Designing a minibinder for an Actinomycetospora polyketide cyclase

The target is a polyketide cyclase from Actinomycetospora, and the sequence used here may be just one domain of it.

Target sequence: MPTVTRTVSTPAPLDVVRSYLRDFGNAPEWDAGTVTCEPVDPTTPVAVGKQWTNVSEFRGKRTTLTYTLEADEPTRLRIVGRNKTVTSEDEMTFTGADGGGTTVSYTATFTFHGLAKAATPFMVPALKGLADDAERSLGDALQKLPTS

Starting binder, 93 residues long: SKQLVEALEDLIEFLEFLIDRMQKFILESKEEEREAKEALAQGNGSPAELRARIAEAQAELVITPRMIAAAKALLPQVKGELAEARRAYRASQ

The two are predicted to dock like this:
Amino acid sequence: MPTVTRTVSTPAPLDVVRSYLRDFGNAPEWDAGTVTCEPVDPTTPVAVGKQWTNVSEFRGKRTTLTYTLEADEPTRLRIVGRNKTVTSEDEMTFTGADGGGTTVSYTATFTFHGLAKAATPFMVPALKGLADDAERSLGDALQKLPTS
Amino acid sequence: SKQLVEALEDLIEFLEFLIDRMQKFILESKEEEREAKEALAQGNGSPAELRARIAEAQAELVITPRMIAAAKALLPQVKGELAEARRAYRASQ
Repeated sequence: MPTVTRTVSTPAPLDVVRSYLRDFGNAPEWDAGTVTCEPVDPTTPVAVGKQWTNVSEFRGKRTTLTYTLEADEPTRLRIVGRNKTVTSEDEMTFTGADGGGTTVSYTATFTFHGLAKAATPFMVPALKGLADDAERSLGDALQKLPTS
Repeated sequence: SKQLVEALEDLIEFLEFLIDRMQKFILESKEEEREAKEALAQGNGSPAELRARIAEAQAELVITPRMIAAAKALLPQVKGELAEARRAYRASQ
């Protein structure tokens, strides 16, 4: 299973960062490939079990996954996206930084299903490039968060 | 079946996407190698970390072209399977 990890830092406080990222509806702001990320049921609060329909675009091709918040802890979030082709397990951990900011460690693990398993060996180099882009986008968004 | 046709179409699109990303990753790895070598020469940063970044970029530049070639070799095989699956599906209509 291909796995990538990236680390970003922000002057924003941990609780602010966690609150921002736990609402996956914010994903279009920090994930450059995401076009929309709308809650399946907009009337429910963010909590374990909440789901979003995530629409991503690459070269004019749209891909849809259903994401579910599976862990919602003071320093750890786990969110899992699924469709027929892929499962994306995203884990974020938060650490207070010296001087008052937050460091986020973002780990993504991908599992491919059915015929898509044939593509698994090629994902490692592709994921490293995608992770670098995602690290930049996430870092930019987290820098905009309030520091107090 | 219709499900098989759709799965093969999705696999082809996914392989094409991966080939494109791997080609871009080669360019990113070259830039990473250049930047890390420059920083090492200038004394900007930890030498051990910079040498590790250089080694990783160099390994990526060896492995990634081989992965691109393998994916490109697989693509016509999948396209042939798709053509067969489409014929079988149309024959069953």

The site centres on a helical stretch of the target from Leu115 to Asp133, mostly hydrophobic but charged toward its far end. Nearby strands add Phe58, Lys61 and Phe112, and loops add Arg59, Lys84 and Thr85. The binder faces this surface with two helices.

Each variant makes one or two swaps in the template, meaning the best design so far. All structures and binding outcomes here are computer predictions rather than measurements.

1. Q: What does swapping Ala7 to Asp do in the binder's first helix? A: The variant is predicted to bind more tightly and becomes the template. Alanine rests against target Leu115. Aspartate keeps that contact and adds a salt bridge to target Lys84, which probably explains the gain.

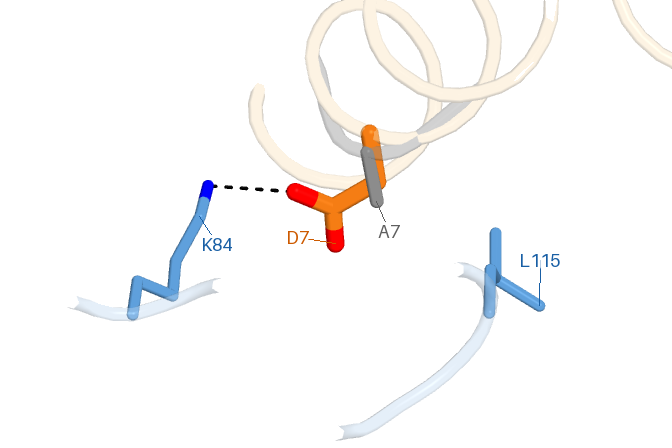
Ala7 to Asp, with the old side chain in gray, the new one in orange, and target Lys84 and Leu115 in blue. The close-ups each come from a single predicted structure, whose polar contacts are dashed; the discussion ignores those that don't recur across predictions.

2. Q: How does Leu74 to Asn fare in the second helix? A: It is about level by the score, so leucine stays. Leucine lies against target Phe122, whereas the polar asparagine only grazes it, and binder Met67 loses touch with target Pro121. Neither contact seems to count for much.

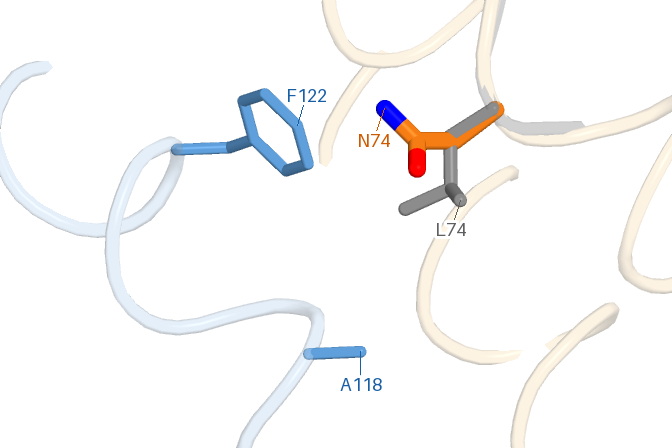
Leu74 to Asn beside target Ala118 and Phe122.

3. Q: What follows from Phe14 to Val in the first helix? A: This variant is superior by the score, and Val14 is carried forward. Phenylalanine touches target Phe112, Ala119 and Met123, while valine keeps only Phe112. However, binder Leu11 now reaches target Ala116, and binder Leu18 reaches target Phe112. The smaller side chain may let its neighbours settle closer.

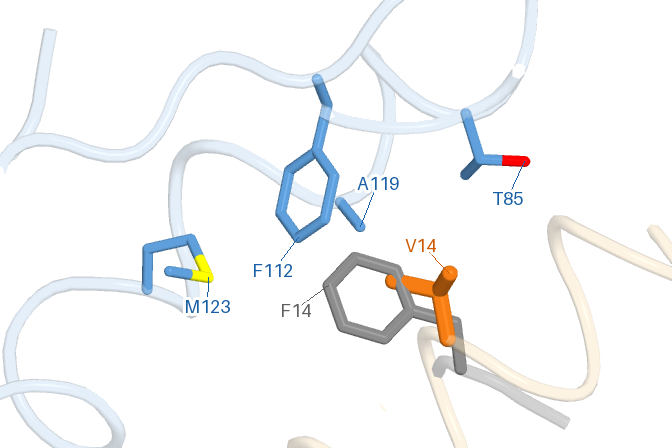
Phe14 to Val among target Thr85, Phe112, Ala119 and Met123.

4. Q: Does Leu74 to Phe make a difference? A: Predicted binding is essentially unchanged, and the template stands. Here leucine only brushes target Ala118 and Phe122, and the larger ring sits against Ala118. With both a polar and an aromatic replacement tolerated, this position looks peripheral.

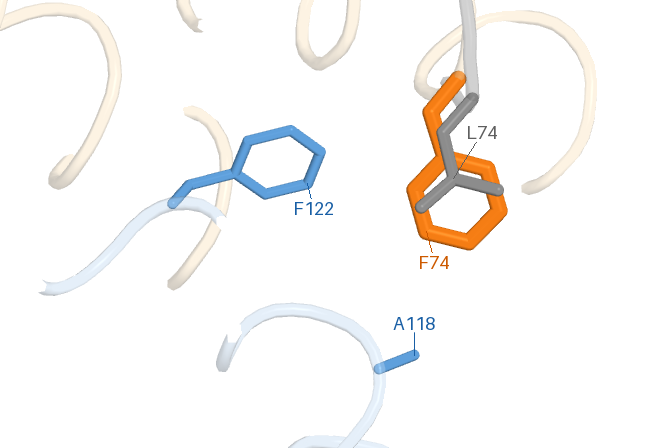
Leu74 to Phe near target Ala118 and Phe122.

5. Q: What about Asp10 to Trp in the first helix? A: By the model, the variant is less likely to bind, so Asp10 remains. Aspartate forms a salt bridge with target Lys84. Tryptophan instead lies against target Thr63 and Thr85 and hydrogen bonds to the latter, while binder Leu18 loses target Phe112. The added surface apparently does not repay those losses.

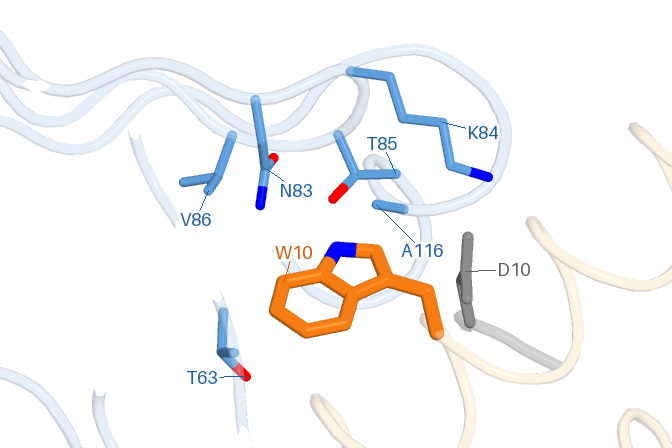
Asp10 to Trp with target Thr63, Lys84 and Thr85.

6. Q: How does the first helix take Arg21 to Trp? A: Weaker binding is predicted, and the swap is dropped. Arginine lays its long stem on target Ala126 and Leu130 and pairs its charge with target Asp133. Tryptophan touches all of these, plus target Phe58 and Gly129, but is uncharged. Binder Lys24 picks up a bridge to Asp133, while binder Phe17 loses target Leu130. A flexible, positive side chain may suit this spot better than a rigid ring.

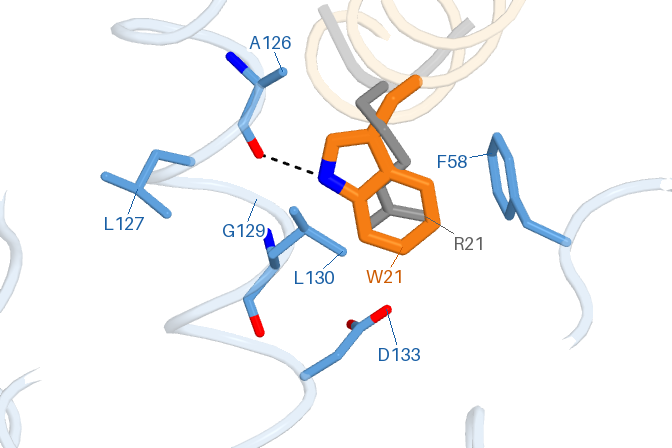
Arg21 to Trp among target Phe58, Ala126, Gly129, Leu130 and Asp133.

7. Q: And Arg21 to Lys? A: The score hardly separates the two, and the template keeps arginine. Lysine holds on to target Ala126 and Leu130, while the bridge to target Asp133 passes to binder Lys24. That handover also occurs with tryptophan, so lysine's own charge or slender shape is the likelier reason it is tolerated.

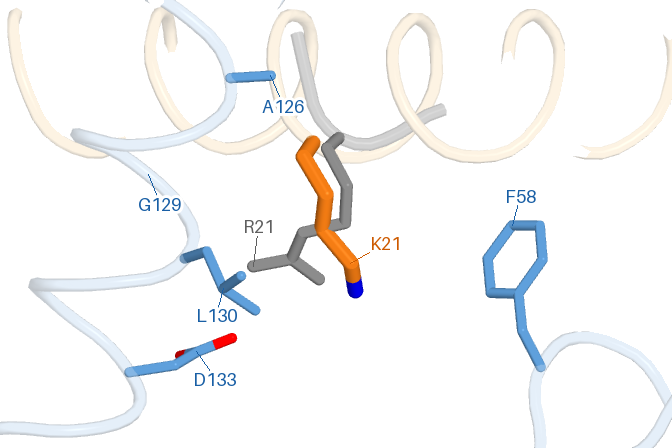
Arg21 to Lys with target Ala126, Leu130 and Asp133.

8. Q: What does Leu4 to Tyr do near the start of the first helix? A: The variant is about as likely to bind, by the model, and is not adopted. Leucine skims target Leu115 and tyrosine makes fuller contact, but extra coverage at this edge appears to add little.

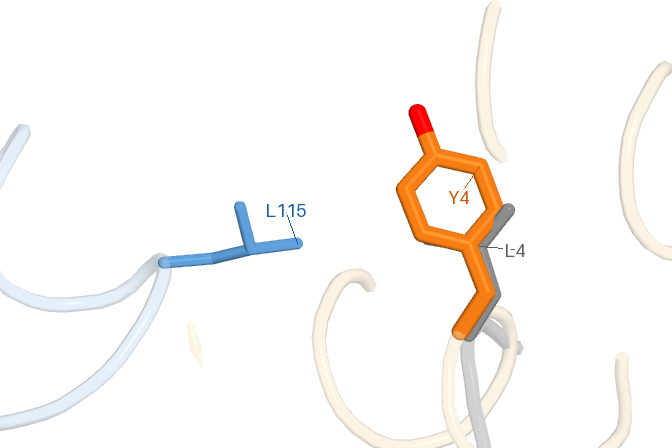
Leu4 to Tyr next to target Leu115.

9. Q: What happens when Thr64 to Lys and Ala70 to Phe are combined in the second helix? A: The result is far inferior by the score, and neither swap is kept. In the template, Thr64 lightly touches target Pro125 and Ala70 sits against target Phe122. The model cannot place the variant reliably, so there are no new contacts to interpret. Crowding by the ring and a charge near hydrophobic surface are both possible causes.

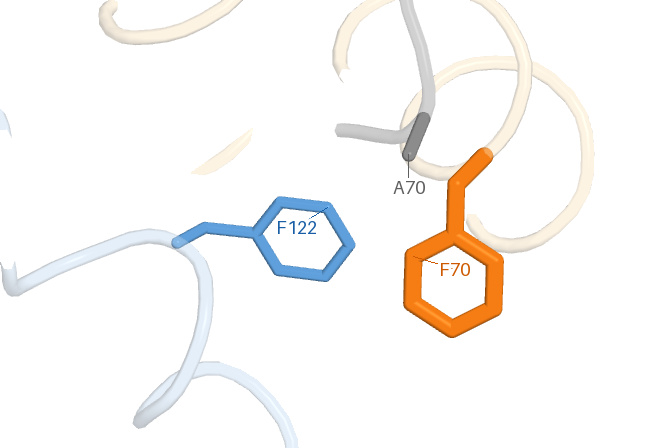
Ala70 to Phe with target Phe122.

10. Q: How do Glu60 to Asp and Ala70 to Gly fare together in the same helix? A: This variant is predicted to bind far more tightly, and both swaps enter the template. The shorter aspartate keeps glutamate's salt bridge to target Lys128, and binder Glu56 joins in. Glycine retains only a trace of alanine's contact with target Phe122. Binder Arg21 gains target Phe58 and Gly129, and binder Glu28 escapes the like charge of target Asp132, although binder Leu18 loses target Phe112 and Phe122. The binder may be seating itself differently, but neither swap can be credited alone.

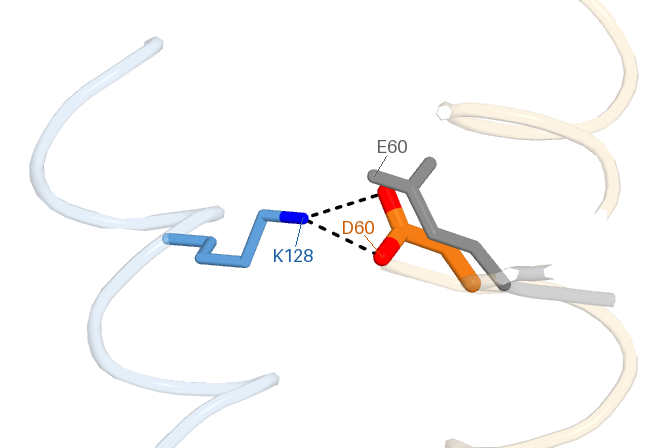
Glu60 to Asp beside target Lys128.

11. Q: What comes of Phe25 to Ile with Ile63 to Val, one in each helix? A: By the model, binding is far less likely, so the template holds. Phenylalanine spans target Pro125, Lys128 and Gly129, but isoleucine reaches only Gly129. Valine gives up Ile63's faint contact with Pro125. Binder Thr64 also loses Pro125, and binder Arg21 loses its hydrogen bond to the Gly129 backbone. Removing the broad ring is a plausible cause, though the swaps are not tested separately.

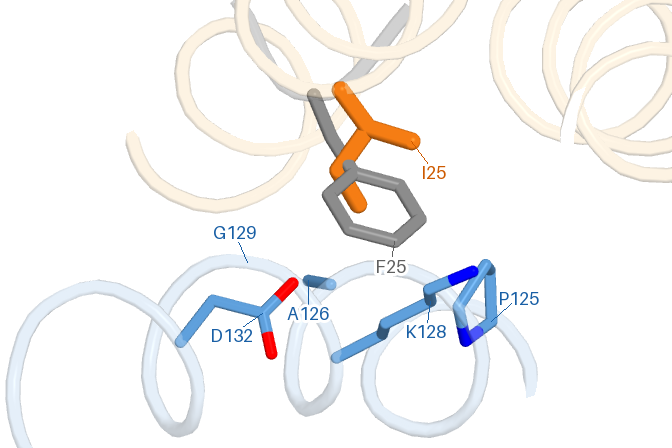
Phe25 to Ile with target Pro125, Lys128 and Gly129.

12. Q: What is the effect of Leu11 to Glu plus Lys24 to Asn in the first helix? A: Much weaker binding is predicted, and both are set aside. Leucine nestles among target Leu115, Ala116 and Ala118. In a shifted pose, glutamate loses the alanines and hydrogen bonds with target Thr85 and the Leu115 backbone. Asn24 settles on target Phe58, which lysine only brushes. Binder Asp7 and Leu8 lose Leu115, and binder Asp10 loses its bridge to target Lys84. A charge in this hydrophobic patch may be the problem, but Asn24 could contribute.

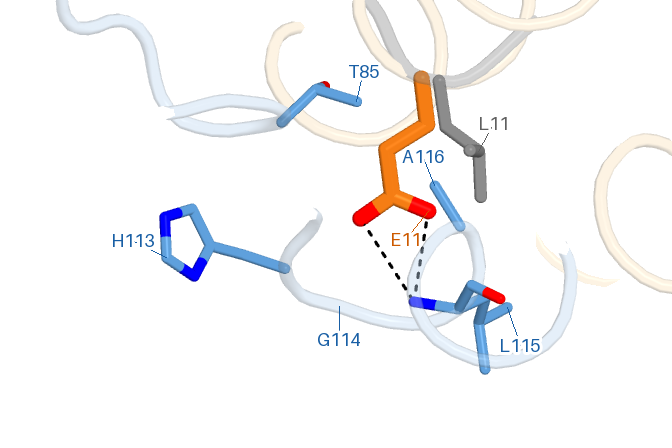
Leu11 to Glu near target Thr85, Gly114, Leu115 and Ala116, with the old binder overlaid on the new pose.

13. Q: How about Leu11 to Phe with Leu15 to Val, a helical turn apart? A: The pair is far inferior by the score, and both leucines stay. Phe11 keeps the old contacts and adds target Ala119, which Leu15 meets fully but Val15 scarcely reaches. Binder Arg21 loses its packing against target Phe58 and Gly129, and binder Glu28 again approaches target Asp132. Redistributing bulk may shift the helix, even though both swaps are hydrophobic.

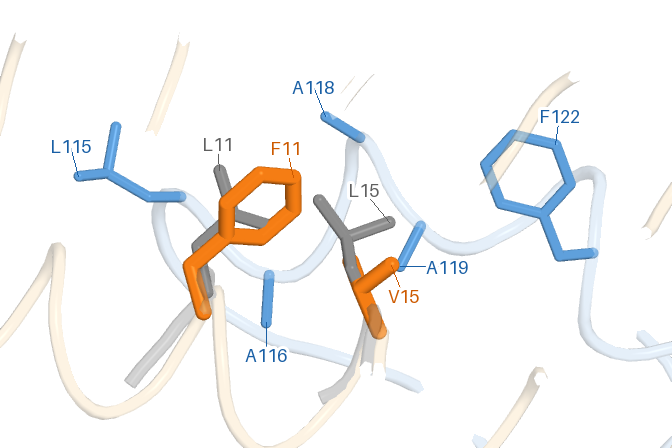
Leu11 to Phe and Leu15 to Val with target Leu115, Ala116, Ala118 and Ala119.

14. Q: What do Leu18 to Ile and Thr64 to Ile do together? A: The variant is predicted to bind far more weakly and is discarded. Leu18 contacts target Ala119 and Met123, whereas Ile18 contacts target Phe112, Phe122, Met123 and Ala126. Binder position 64 stays on target Pro125. Binder Glu28 gains a bridge to target Arg136 but nears target Asp132, and binder Arg21 loses target Phe58 and Gly129, hydrogen bond included. These disturbances may outweigh the gains, and either swap could be responsible.

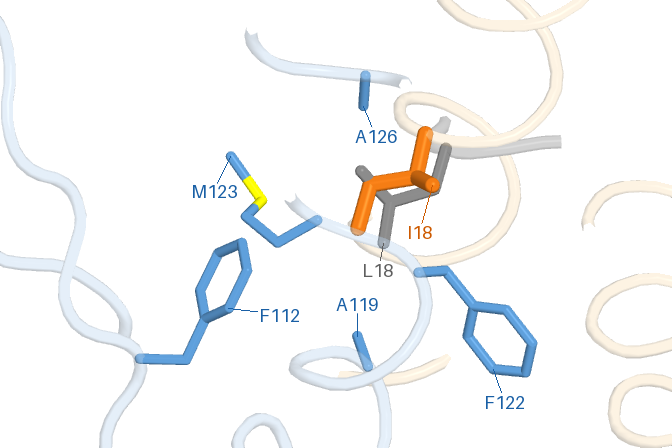
Leu18 to Ile among target Phe112, Ala119, Phe122, Met123 and Ala126.

15. Q: Where does Arg21 to Val land? A: It is inferior by the score, so arginine is retained. Valine still touches target Phe58, Ala126 and Leu130, but cannot make arginine's hydrogen bond to the target Gly129 backbone or its bridge to target Asp133. Alongside the tryptophan and lysine variants, this suggests a preference for a long, positive side chain.

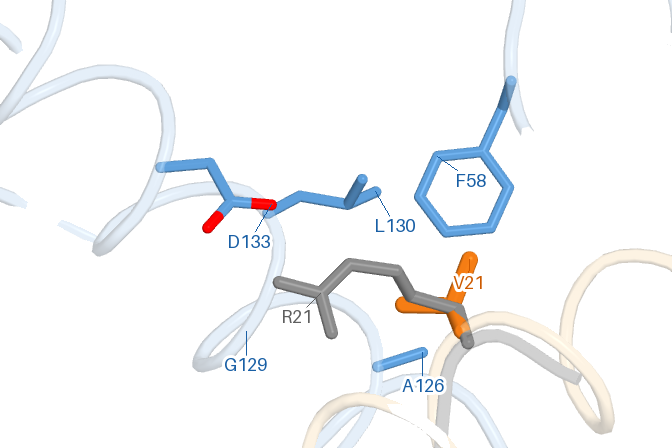
Arg21 to Val with target Phe58, Ala126, Gly129, Leu130 and Asp133.

16. Q: What does Glu16 to Tyr change in the first helix? A: The model makes this variant less likely to bind, and Glu16 stays. Glutamate pairs with target Lys61, while tyrosine leans on target Arg59. Binder Leu11 also loses target Leu115, and binder Arg21 loses packing against target Phe58 and Gly129. The cost probably reflects the missing charge pair, these wider changes, or both.

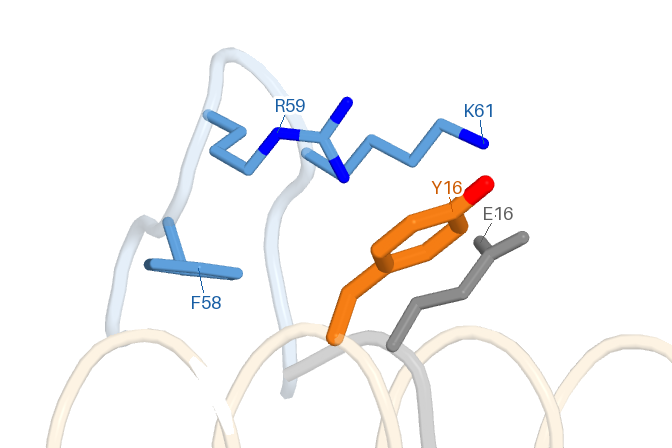
Glu16 to Tyr near target Phe58, Arg59 and Lys61.

17. Q: How does Lys24 to Tyr compare? A: Predicted binding is about the same, leaving the template unchanged. Lysine only grazes target Phe58, Arg59 and Asp133. Tyrosine rests on Phe58 and Arg59, and binder Asp20 gains a bridge to Arg59. The contacts do not explain why this brings no benefit.

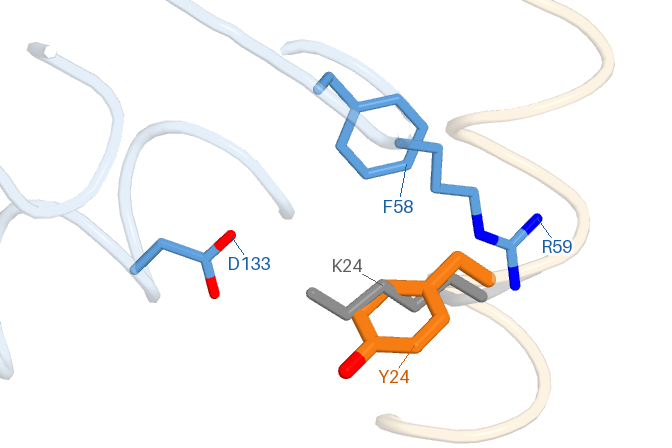
Lys24 to Tyr with target Phe58, Arg59 and Asp133.

18. Q: What results from Leu4 to Ile? A: The variant is comparable by the score, and leucine remains. The faint contact with target Leu115 is no longer sustained with isoleucine. As with tyrosine here, the degree of contact seems to matter little.

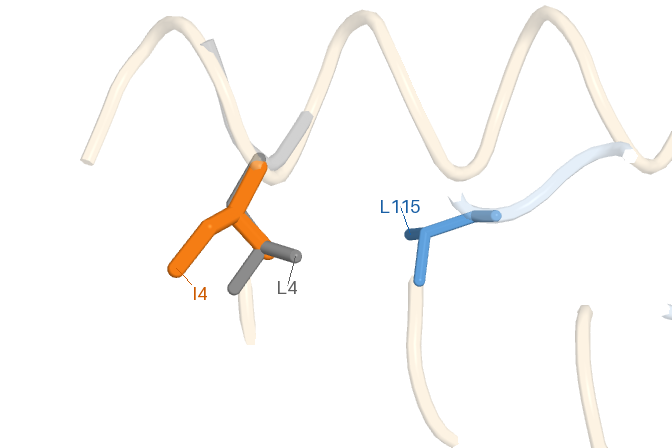
Leu4 to Ile beside target Leu115.

The best design overall is variant 10, which carries Ala7 to Asp, Phe14 to Val, Glu60 to Asp and Ala70 to Gly. It is predicted to bind far more tightly than the starting binder.

Final sequence: SKQLVEDLEDLIEVLEFLIDRMQKFILESKEEEREAKEALAQGNGSPAELRARIAEAQADLVITPRMIAGAKALLPQVKGELAEARRAYRASQ

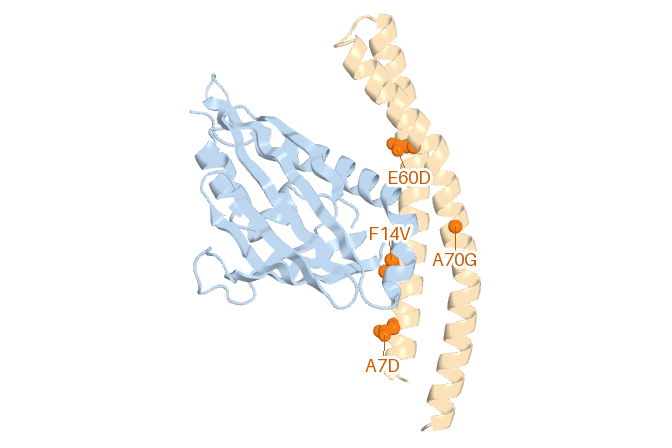
The final complex, with the target in pale blue, the binder in pale orange and side chains that differ from the start as orange spheres.

The predictions favor a first helix with a closely fitted hydrophobic face. Binder Leu8, Leu11, Leu15 and Leu18 line the target from Leu115 to Met123, and valine is preferred to phenylalanine at binder position 14. Binder Phe17, Met22 and Phe25 continue that face, while Thr64, Met67 and Ala71 on the second helix cover target Phe122 and Pro125.

Around this core, the model favors complementary charges: binder Asp7 and Asp10 for target Lys84, binder Glu16 for target Lys61, and binder Glu56 and Asp60 for target Lys128. Binder position 21, near target Asp133, does best with arginine or lysine. Asp60 and Gly70 are favored as a pair, while binder positions 4, 24 and 74 tolerate the single swaps tried.

The predictions argue against trading binder Asp10, Glu16 or Arg21 for uncharged side chains, even ones that cover more surface. They also suggest avoiding charge or extra bulk at binder position 11, a large ring at 70, smaller side chains at 15 and 25, and changes at 18 or 64, although those cautions rest on paired swaps whose separate effects are unknown.